A binder for this site has to cover exposed aromatic and aliphatic side chains without stranding the lysines, arginines and amides among them. The target is large ribosomal subunit protein uL13 from the Parcubacteria group, and the starting point is a helical minibinder of 89 residues. All structures and binding effects here are computed, and none has been tested experimentally.

Target sequence: MIKIDANNLILGRVATEIATYLLGKHRASYVPYKITGEIVEVNNSEKIVVTGKKMLQKNYYHHTGYPGHLKTIKMKELSKADLLRQAVWNMLPKNKLRVERFKLLKLV

Starting binder: PSEEELSPEELVSVMAFILGEEMLAEIEEEMKKGRNIYDALEMLVEEYENRKREFKESGGESARQMLRMYESPIMRELYRQMKEYLRRR

This is the structural model for those sequences.
């Protein structure tokens, strides 16, 4: 079991580290088609640093030529733990093992 | 313009942020190829529905929490708005 303190860590960076452990890439026995990962316990997930929100809005705003009013919805109500789970899920290979690897993730 | 409804562009921006940077990159690449904003909404609707199904079938605490998030009122409303734009396309 691997324990990670997510306090003040950047969402994308901590998600990458978690995915590495869930895949088992930290082990010499790693092969992409077997479950060799470890249980990862993450503490303080609500204290992660979330970036990119403004960049996403800016990119679509500029790309589409949309002229004025980007109405910011109240999406700040989504928990940071959910965003971290989502980021980790996104980094797992899209294969039959994805679900089993995702089961190894425990946010406390 | 409706003050209570998001534009298609705003919906794409918000949903791509929620679903993750990988999804945003995929959408940006397709739009460079000339795909329109309704194509992007279709991609997001498909991914939302597929992930919800996968989380429902998987079991485990993280998948149950993701399903809870996907079924939250705010996510259901975003999904509803995307589906409405696609219906009227």
């Amino acid at each position: 079991m691997i324990k990670i303190d997510a306090n003040n860590l950047i969402l994308g960076r901590v998600a990458t580290e978690i995915a590495t452990y869930l895949l088992g890439k930290h082990r010499a026995s790693y092969v992409p088609y077997k479950i060799t990962g470890e249980i990862v316990e993450v503490n303080n997930s609500e204290k992660i640093v979330v970036t990119g929100k403004k960049m996403l809005q800016k990119n679509y705003y500029h790309h589409t030529g949309y002229p004025g009013h980007l109405k910011t919805i109240k999406m700040k109500e989504l928990s940071k733990a959910d965003l971290l789970r989502q980021a980790v899920w996104n980094m797992l290979p899209k294969n039959k093992l994805r679900v089993e690897r995702f089961k190894l993730l425990k946010l406390v | 313009p409706s003050e209570e409804e998001l534009s298609p562009e705003e919906l794409v921006s918000v949903m791509a942020f929620i679903l993750g940077e990988e999804m945003l990159a995929e959408i940006e690449e397709e739009m460079k190829k000339g795909r329109n904003i309704y194509d992007a909404l279709e991609m997001l609707v498909e991914e939302y529905e597929n992930r919800k199904r996968e989380f429902k079938e998987s079991g485990g605490e993280s998948a149950r929490q993701m399903l809870r998030m996907y079924e939250s009122p705010i996510m259901r409303e975003l999904y509803r708005q995307m589906k409405e734009y696609l219906r009227r396309r």

Each step mutates the incumbent, the best design so far.

## Step 1: Helices 1 and 2

With A16E+F17M+I18E+E22N in place, the binder is predicted to bind worse. Its Ile18 packs against target Met75 and Leu78, whereas Glu18 keeps only the backbone hydrogen bond to target Gln86; a carboxylate probably suits that greasy patch poorly. The pose shifts, position 17 trades target Gly52 and Leu56 for Gln57, and binder Arg51 loses its hydrogen bonds to target Gln86 and Asn90. The starting design stays.

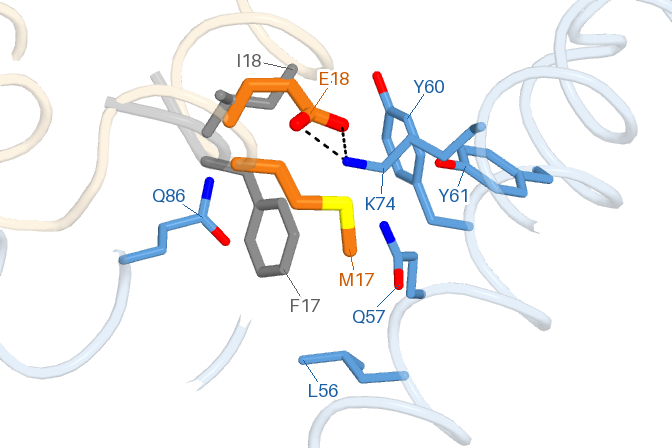
F17M and I18E near target Leu56, Gln57 and Gln86, with the old binder laid onto the new pose; old side chains are gray, new ones orange and target residues blue. The close-ups each come from a single predicted structure, whose polar contacts are dashed; a bond that most other predictions lack is treated as absent in the text.

## Step 2: Helices 1, 4 and 5

The predicted interface for I18L+A63M+I74K is better than the incumbent's. Where binder Ala63 only grazes target Phe102, Met63 reaches Trp89, Val99 and Phe102, as a long, flexible hydrophobe can. In the shifted pose, binder Leu18 keeps target Leu78 and adds a backbone hydrogen bond to Asn90, while binder Lys74 forms a salt bridge with target Glu77. All three are carried forward and share the credit.

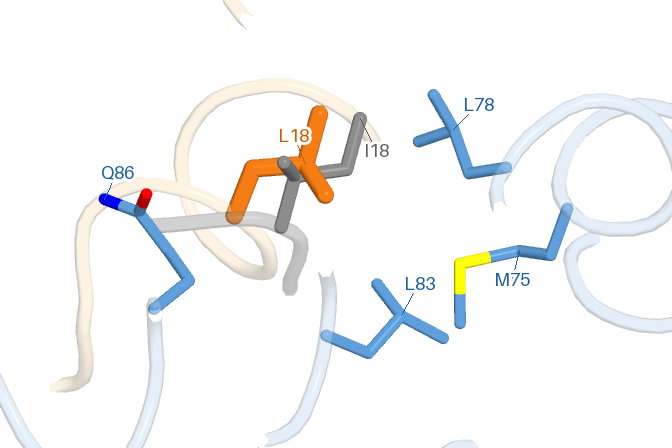
I18L beside target Met75, Leu78, Leu83 and Gln86.

## Step 3: Helices 3 and 4

According to the model, E54L+F55N+S62N greatly decreases binding. Binder Phe55 packs on target Trp89, but the smaller, polar Asn55 finds no steady partner, which may be the main cost. Leu54 still touches that tryptophan, and Asn62 even adds a hydrogen bond to target Arg85. The pose moves, and the incumbent stands.

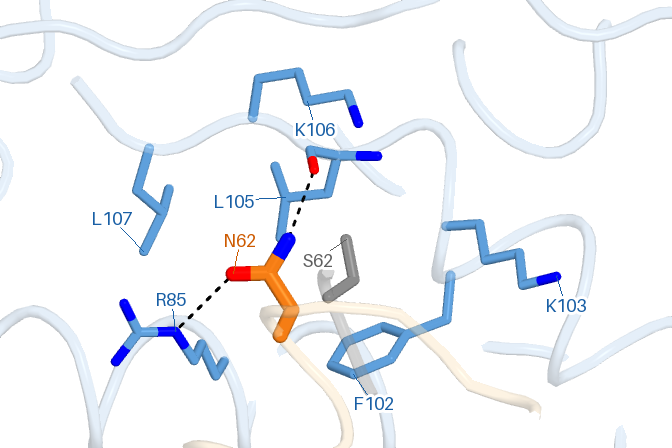
S62N near target Arg85, Phe102 and Leu105.

## Step 4: Helices 1 and 3

Relative to the incumbent, E9Q+F17Y+E54K+F55Y sharply weakens the predicted association. The contacts hardly explain it: binder Lys54 and Tyr55 both pack on target Trp89, Tyr55 also hydrogen-bonds to it, Tyr17 keeps target Met75, and Gln9 gains packing. The binder does lose the hydrogen bonds from its Leu18 backbone to target Asn90 and from its Gln65 to target Arg85. Nothing is kept.

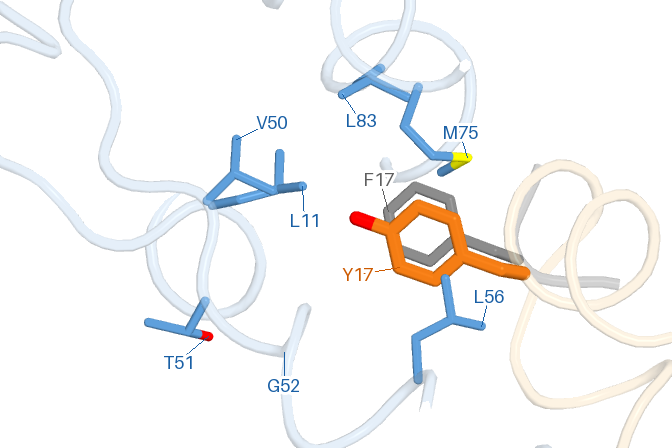
F17Y among target Thr51, Gly52, Leu56 and Met75.

## Step 5: Position 13

The binder bearing S13G is predicted to engage the target about as tightly as the incumbent. Its Ser13, in helix 1, only brushes target Leu56 and Pro67, and glycine only brushes Tyr60, so there seems little to lose. Serine stays.

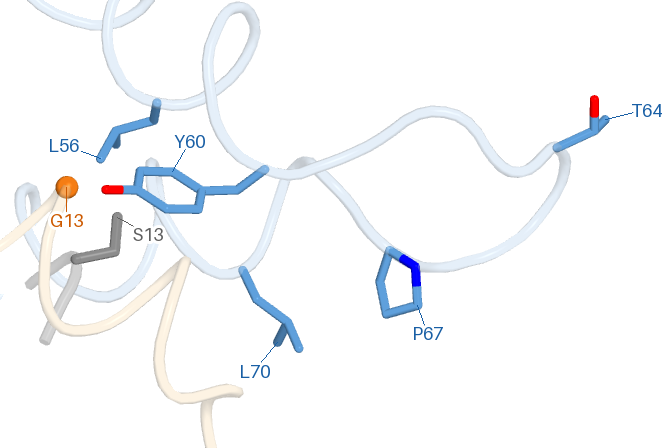
S13G near target Leu56, Tyr60 and Pro67.

## Step 6: Positions 20, 21, 54 and 55

The change is G20T+E21M+E54M+F55I, and the predicted hold is far looser. The model cannot place this variant reliably, so there are no new contacts to read. The mutations remove a loop glycine and replace binder Glu21, which rests on target Met55, along with both helix 3 residues on target Trp89. Any could be responsible, and all are dropped.

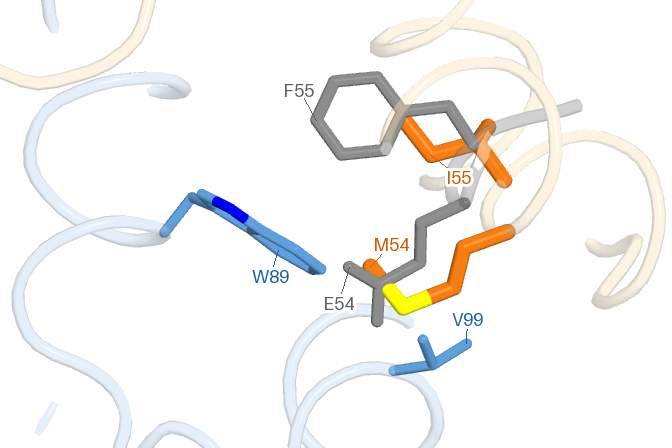
E54M and F55I with target Trp89 and Val99.

## Step 7: The N-terminal loop

With L6G in place, the binder is expected to bind about the same. Its Leu6 packs on target Lys74 and glycine makes no steady contact, so that packing appears to be worth little. Leucine remains.

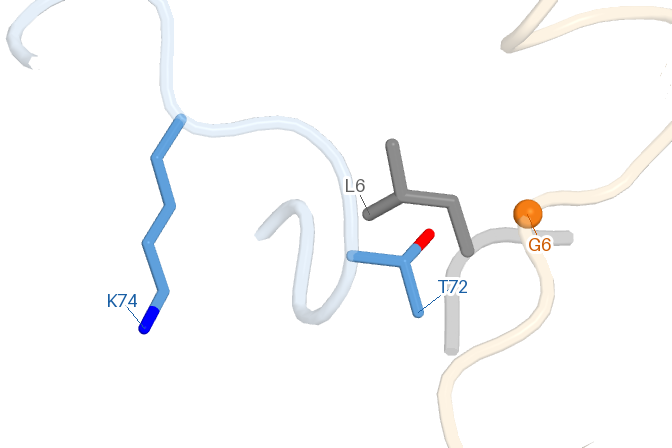
L6G near target Thr72 and Lys74.

## Step 8: Positions 19, 54 and 65

The modelled interface for L19Y+E54Q+Q65K is about as good as the incumbent's. Binder Gln54 packs on target Trp89 as the glutamate does, and the Tyr19 backbone hydrogen-bonds to target Asn90. Binder Lys65 still lies against target Arg85 but swaps a hydrogen bond for a like-charge approach. Gains and losses may cancel; the incumbent is retained.

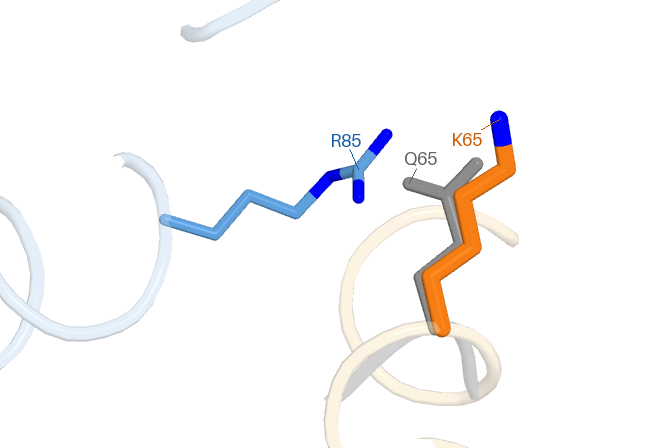
Q65K beside target Arg85.

## Step 9: Positions 18, 19 and 51

In the model, L18P+L19A+R51K severely decreases binding. No reliable pose emerges. Proline lacks an amide hydrogen and could distort the end of helix 1, where the binder's Leu18 backbone bonds to target Gln86 and Asn90. Binder Arg51, another partner of Asn90, changes too, so the cause is unresolved and the set is discarded.

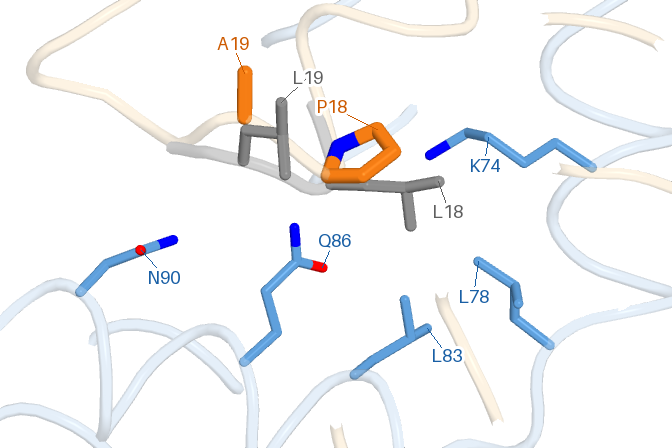
L18P and L19A with target Leu78, Leu83, Gln86 and Asn90.

## Step 10: Positions 9, 18 and 21

Against the incumbent, E9T+L18D+E21V greatly weakens the computed association. Again the binder cannot be placed with confidence. Its Glu9 has no steady contact to lose, while Glu21 packs on target Met55 and Leu18 on target Leu78. As in step 1, an acid replacing the hydrophobe at 18 is a plausible culprit. None is adopted.

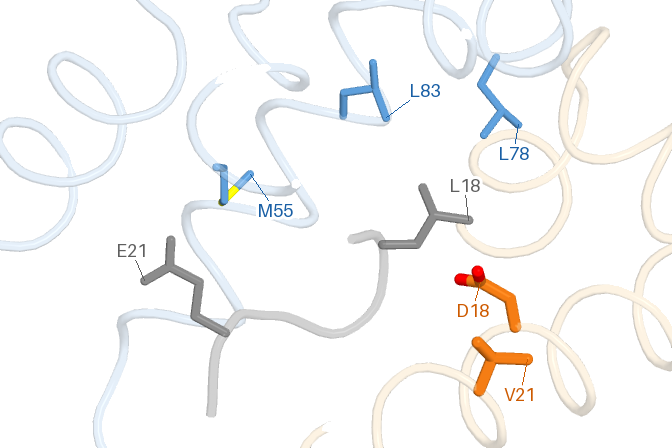
L18D and E21V near target Met55, Leu78 and Leu83, with the variant laid onto the earlier design's pose.

## Step 11: Positions 13, 18, 24 and 65

The binder bearing S13A+L18I+L24K+Q65S is predicted to engage less tightly. Its Ile18 still packs on target Leu78, but without leucine's backbone hydrogen bonds, and the short Ser65 no longer hydrogen-bonds to target Arg85. Binder Ala13 and Lys24 merely graze target Leu56. The lost polar contacts may account for the decline, and the incumbent holds.

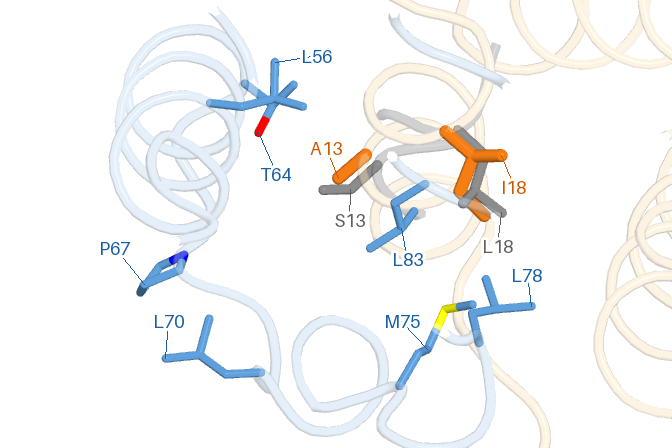
L18I and S13A with target Leu56, Met75 and Leu78.

## Step 12: Position 19

The change is L19F, and the predicted hold is tighter. This helix 1 residue barely meets the target as either leucine or phenylalanine, so direct packing does not explain the gain. The effect may be indirect: binder Arg51 regains its hydrogen bond to target Gln86, although two hydrogen bonds disappear elsewhere. Phe19 joins the incumbent.

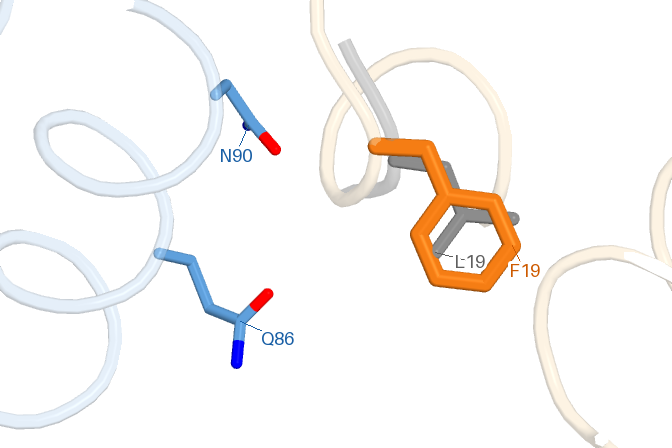
L19F near target Gln86 and Asn90.

## Step 13: The loop between helices 3 and 4

With G59E in place, predicted binding is about the same. Binder residue 59 hydrogen-bonds to target Lys103 through its backbone either way, and the new carboxylate forms no salt bridge. Binder Ser58 comes off target Val99 at no evident cost. The incumbent is unchanged.

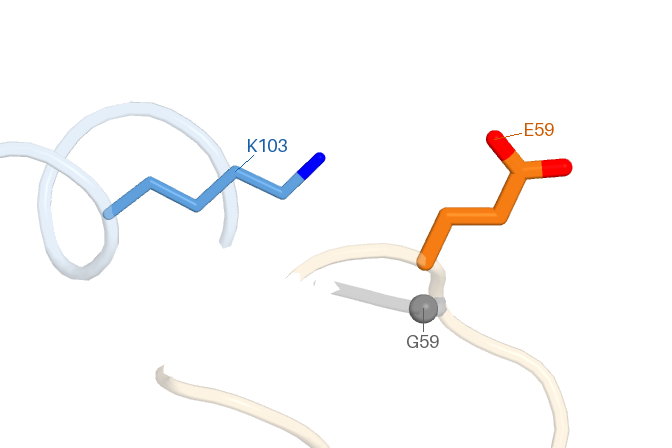
G59E beside target Lys103.

## Step 14: Positions 13, 19, 22 and 65

The predicted interface for S13E+F19L+E22P+Q65E is far worse than the incumbent's. Binder Glu13 gains a hydrogen bond to target Tyr61, and Pro22 packs on target Asn90. However, binder Glu65 loses the hydrogen bond to target Arg85 and sits near Asp82, where repulsion is likely. The set also undoes the gain from Phe19, and it is rejected.

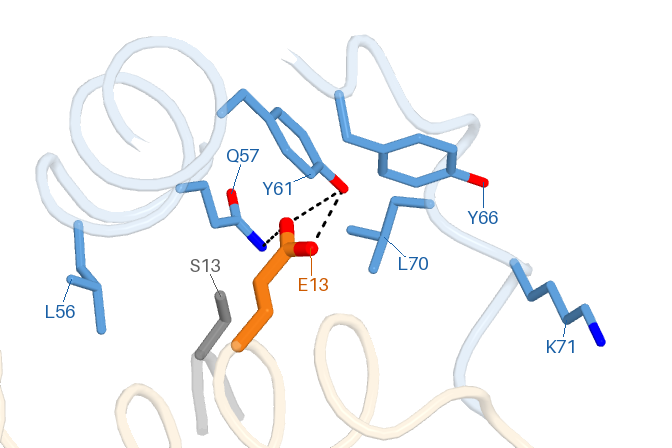
S13E near target Leu56, Gln57 and Tyr61.

## Step 15: Helix 1 and position 59

According to the model, E10R+S13K+F17Y+G59E increases binding. The pose shifts, and binder residue 17 leaves target Met75 to pack on Met55 and Leu56, adding a hydrogen bond to the Thr51 backbone. Tyrosine suits a spot offering both grease and a polar partner, though it made no such bond in step 4. Binder Arg10 and Lys13 only skim target Met55, and G59E alone was neutral, so the helix 1 mutations probably deserve joint credit. All four are carried forward.

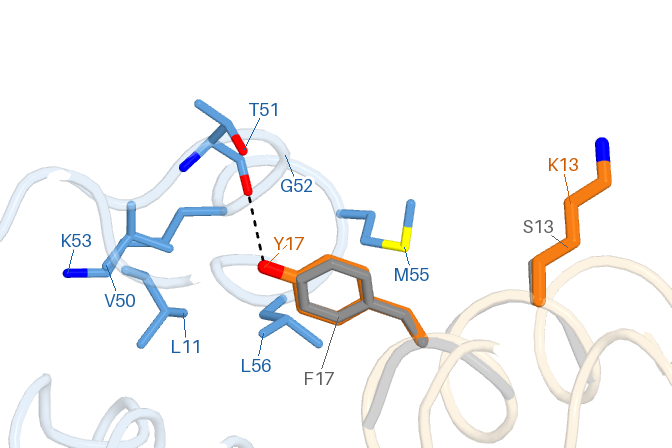
F17Y and S13K near target Thr51, Met55 and Leu56, with the old binder laid onto the new pose.

## Step 16: Position 50

Relative to the incumbent, N50R leaves the predicted association essentially unaltered. Neither side chain at this helix 3 position makes steady contact with the target, which fits the outcome. Asparagine stays.

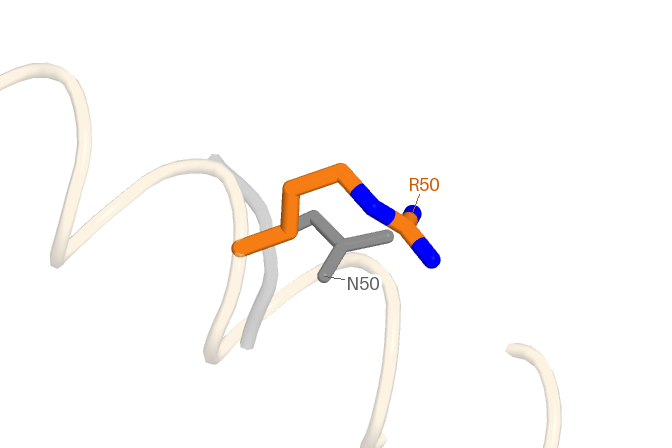
N50R, with no target residue close enough to be drawn.

## Step 17: Position 54

The binder bearing E54Y is predicted to engage less tightly. Tyrosine packs on target Trp89 and Val99 just as glutamate does, but the pose shifts. Binder Leu6 leaves target Tyr60, Leu18 leaves target Leu56, and Ser62 loses its hydrogen bond to the target's Leu105 backbone. The bulkier ring may be nudging the binder off these contacts. Glu54 is kept.

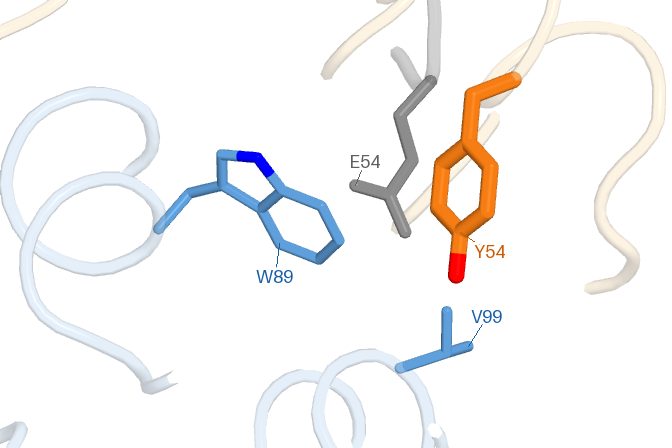
E54Y against target Trp89 and Val99.

## What the target wants

The best design comes from step 15 and carries E10R+S13K+F17Y+I18L+L19F+G59E+A63M+I74K. Its modelled interface is confident, and it is predicted to bind far better than the start.

Final binder: PSEEELSPERLVKVMAYLFGEEMLAEIEEEMKKGRNIYDALEMLVEEYENRKREFKESEGESMRQMLRMYESPKMRELYRQMKEYLRRR

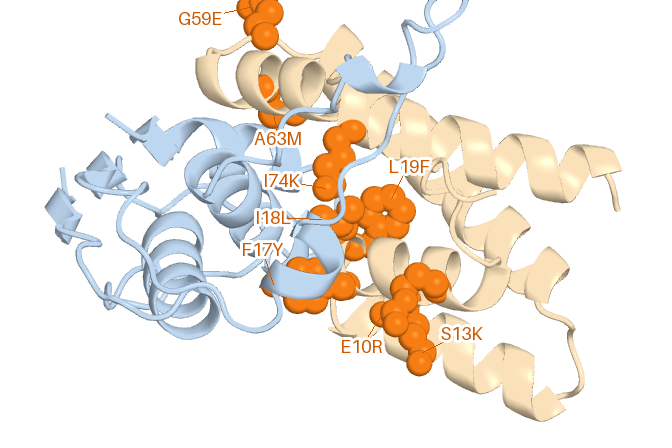
The final complex, with the target pale blue, the binder pale orange and side chains that differ from the start as orange spheres.

The predictions favor hydrophobic cover for target Trp89, Val99 and Phe102, supplied by binder Phe55, Met63 and Met66. At the end of helix 1 they favor Tyr17 and Leu18 against the target's Met55 and Leu56 patch, with phenylalanine at 19. Binder Lys74, Glu77 and Leu78 in helix 5 pack around target Tyr60.

They also favor keeping polar partners for the target's amides: the binder's Leu18 backbone for Gln86 and Asn90, its Arg51 for Asn90 and its Tyr70 for Gln86. Binder Ser62 bonds to the target's Leu105 backbone, and Gln65 lies along target Arg85.

On the binder, the predictions argue against tyrosine at 54 and, less firmly because these came with other mutations, against acids or proline at 18, glutamate at 65 and replacing Phe55. Positions 6, 13, 50 and 59 each tolerate the single mutation tried there.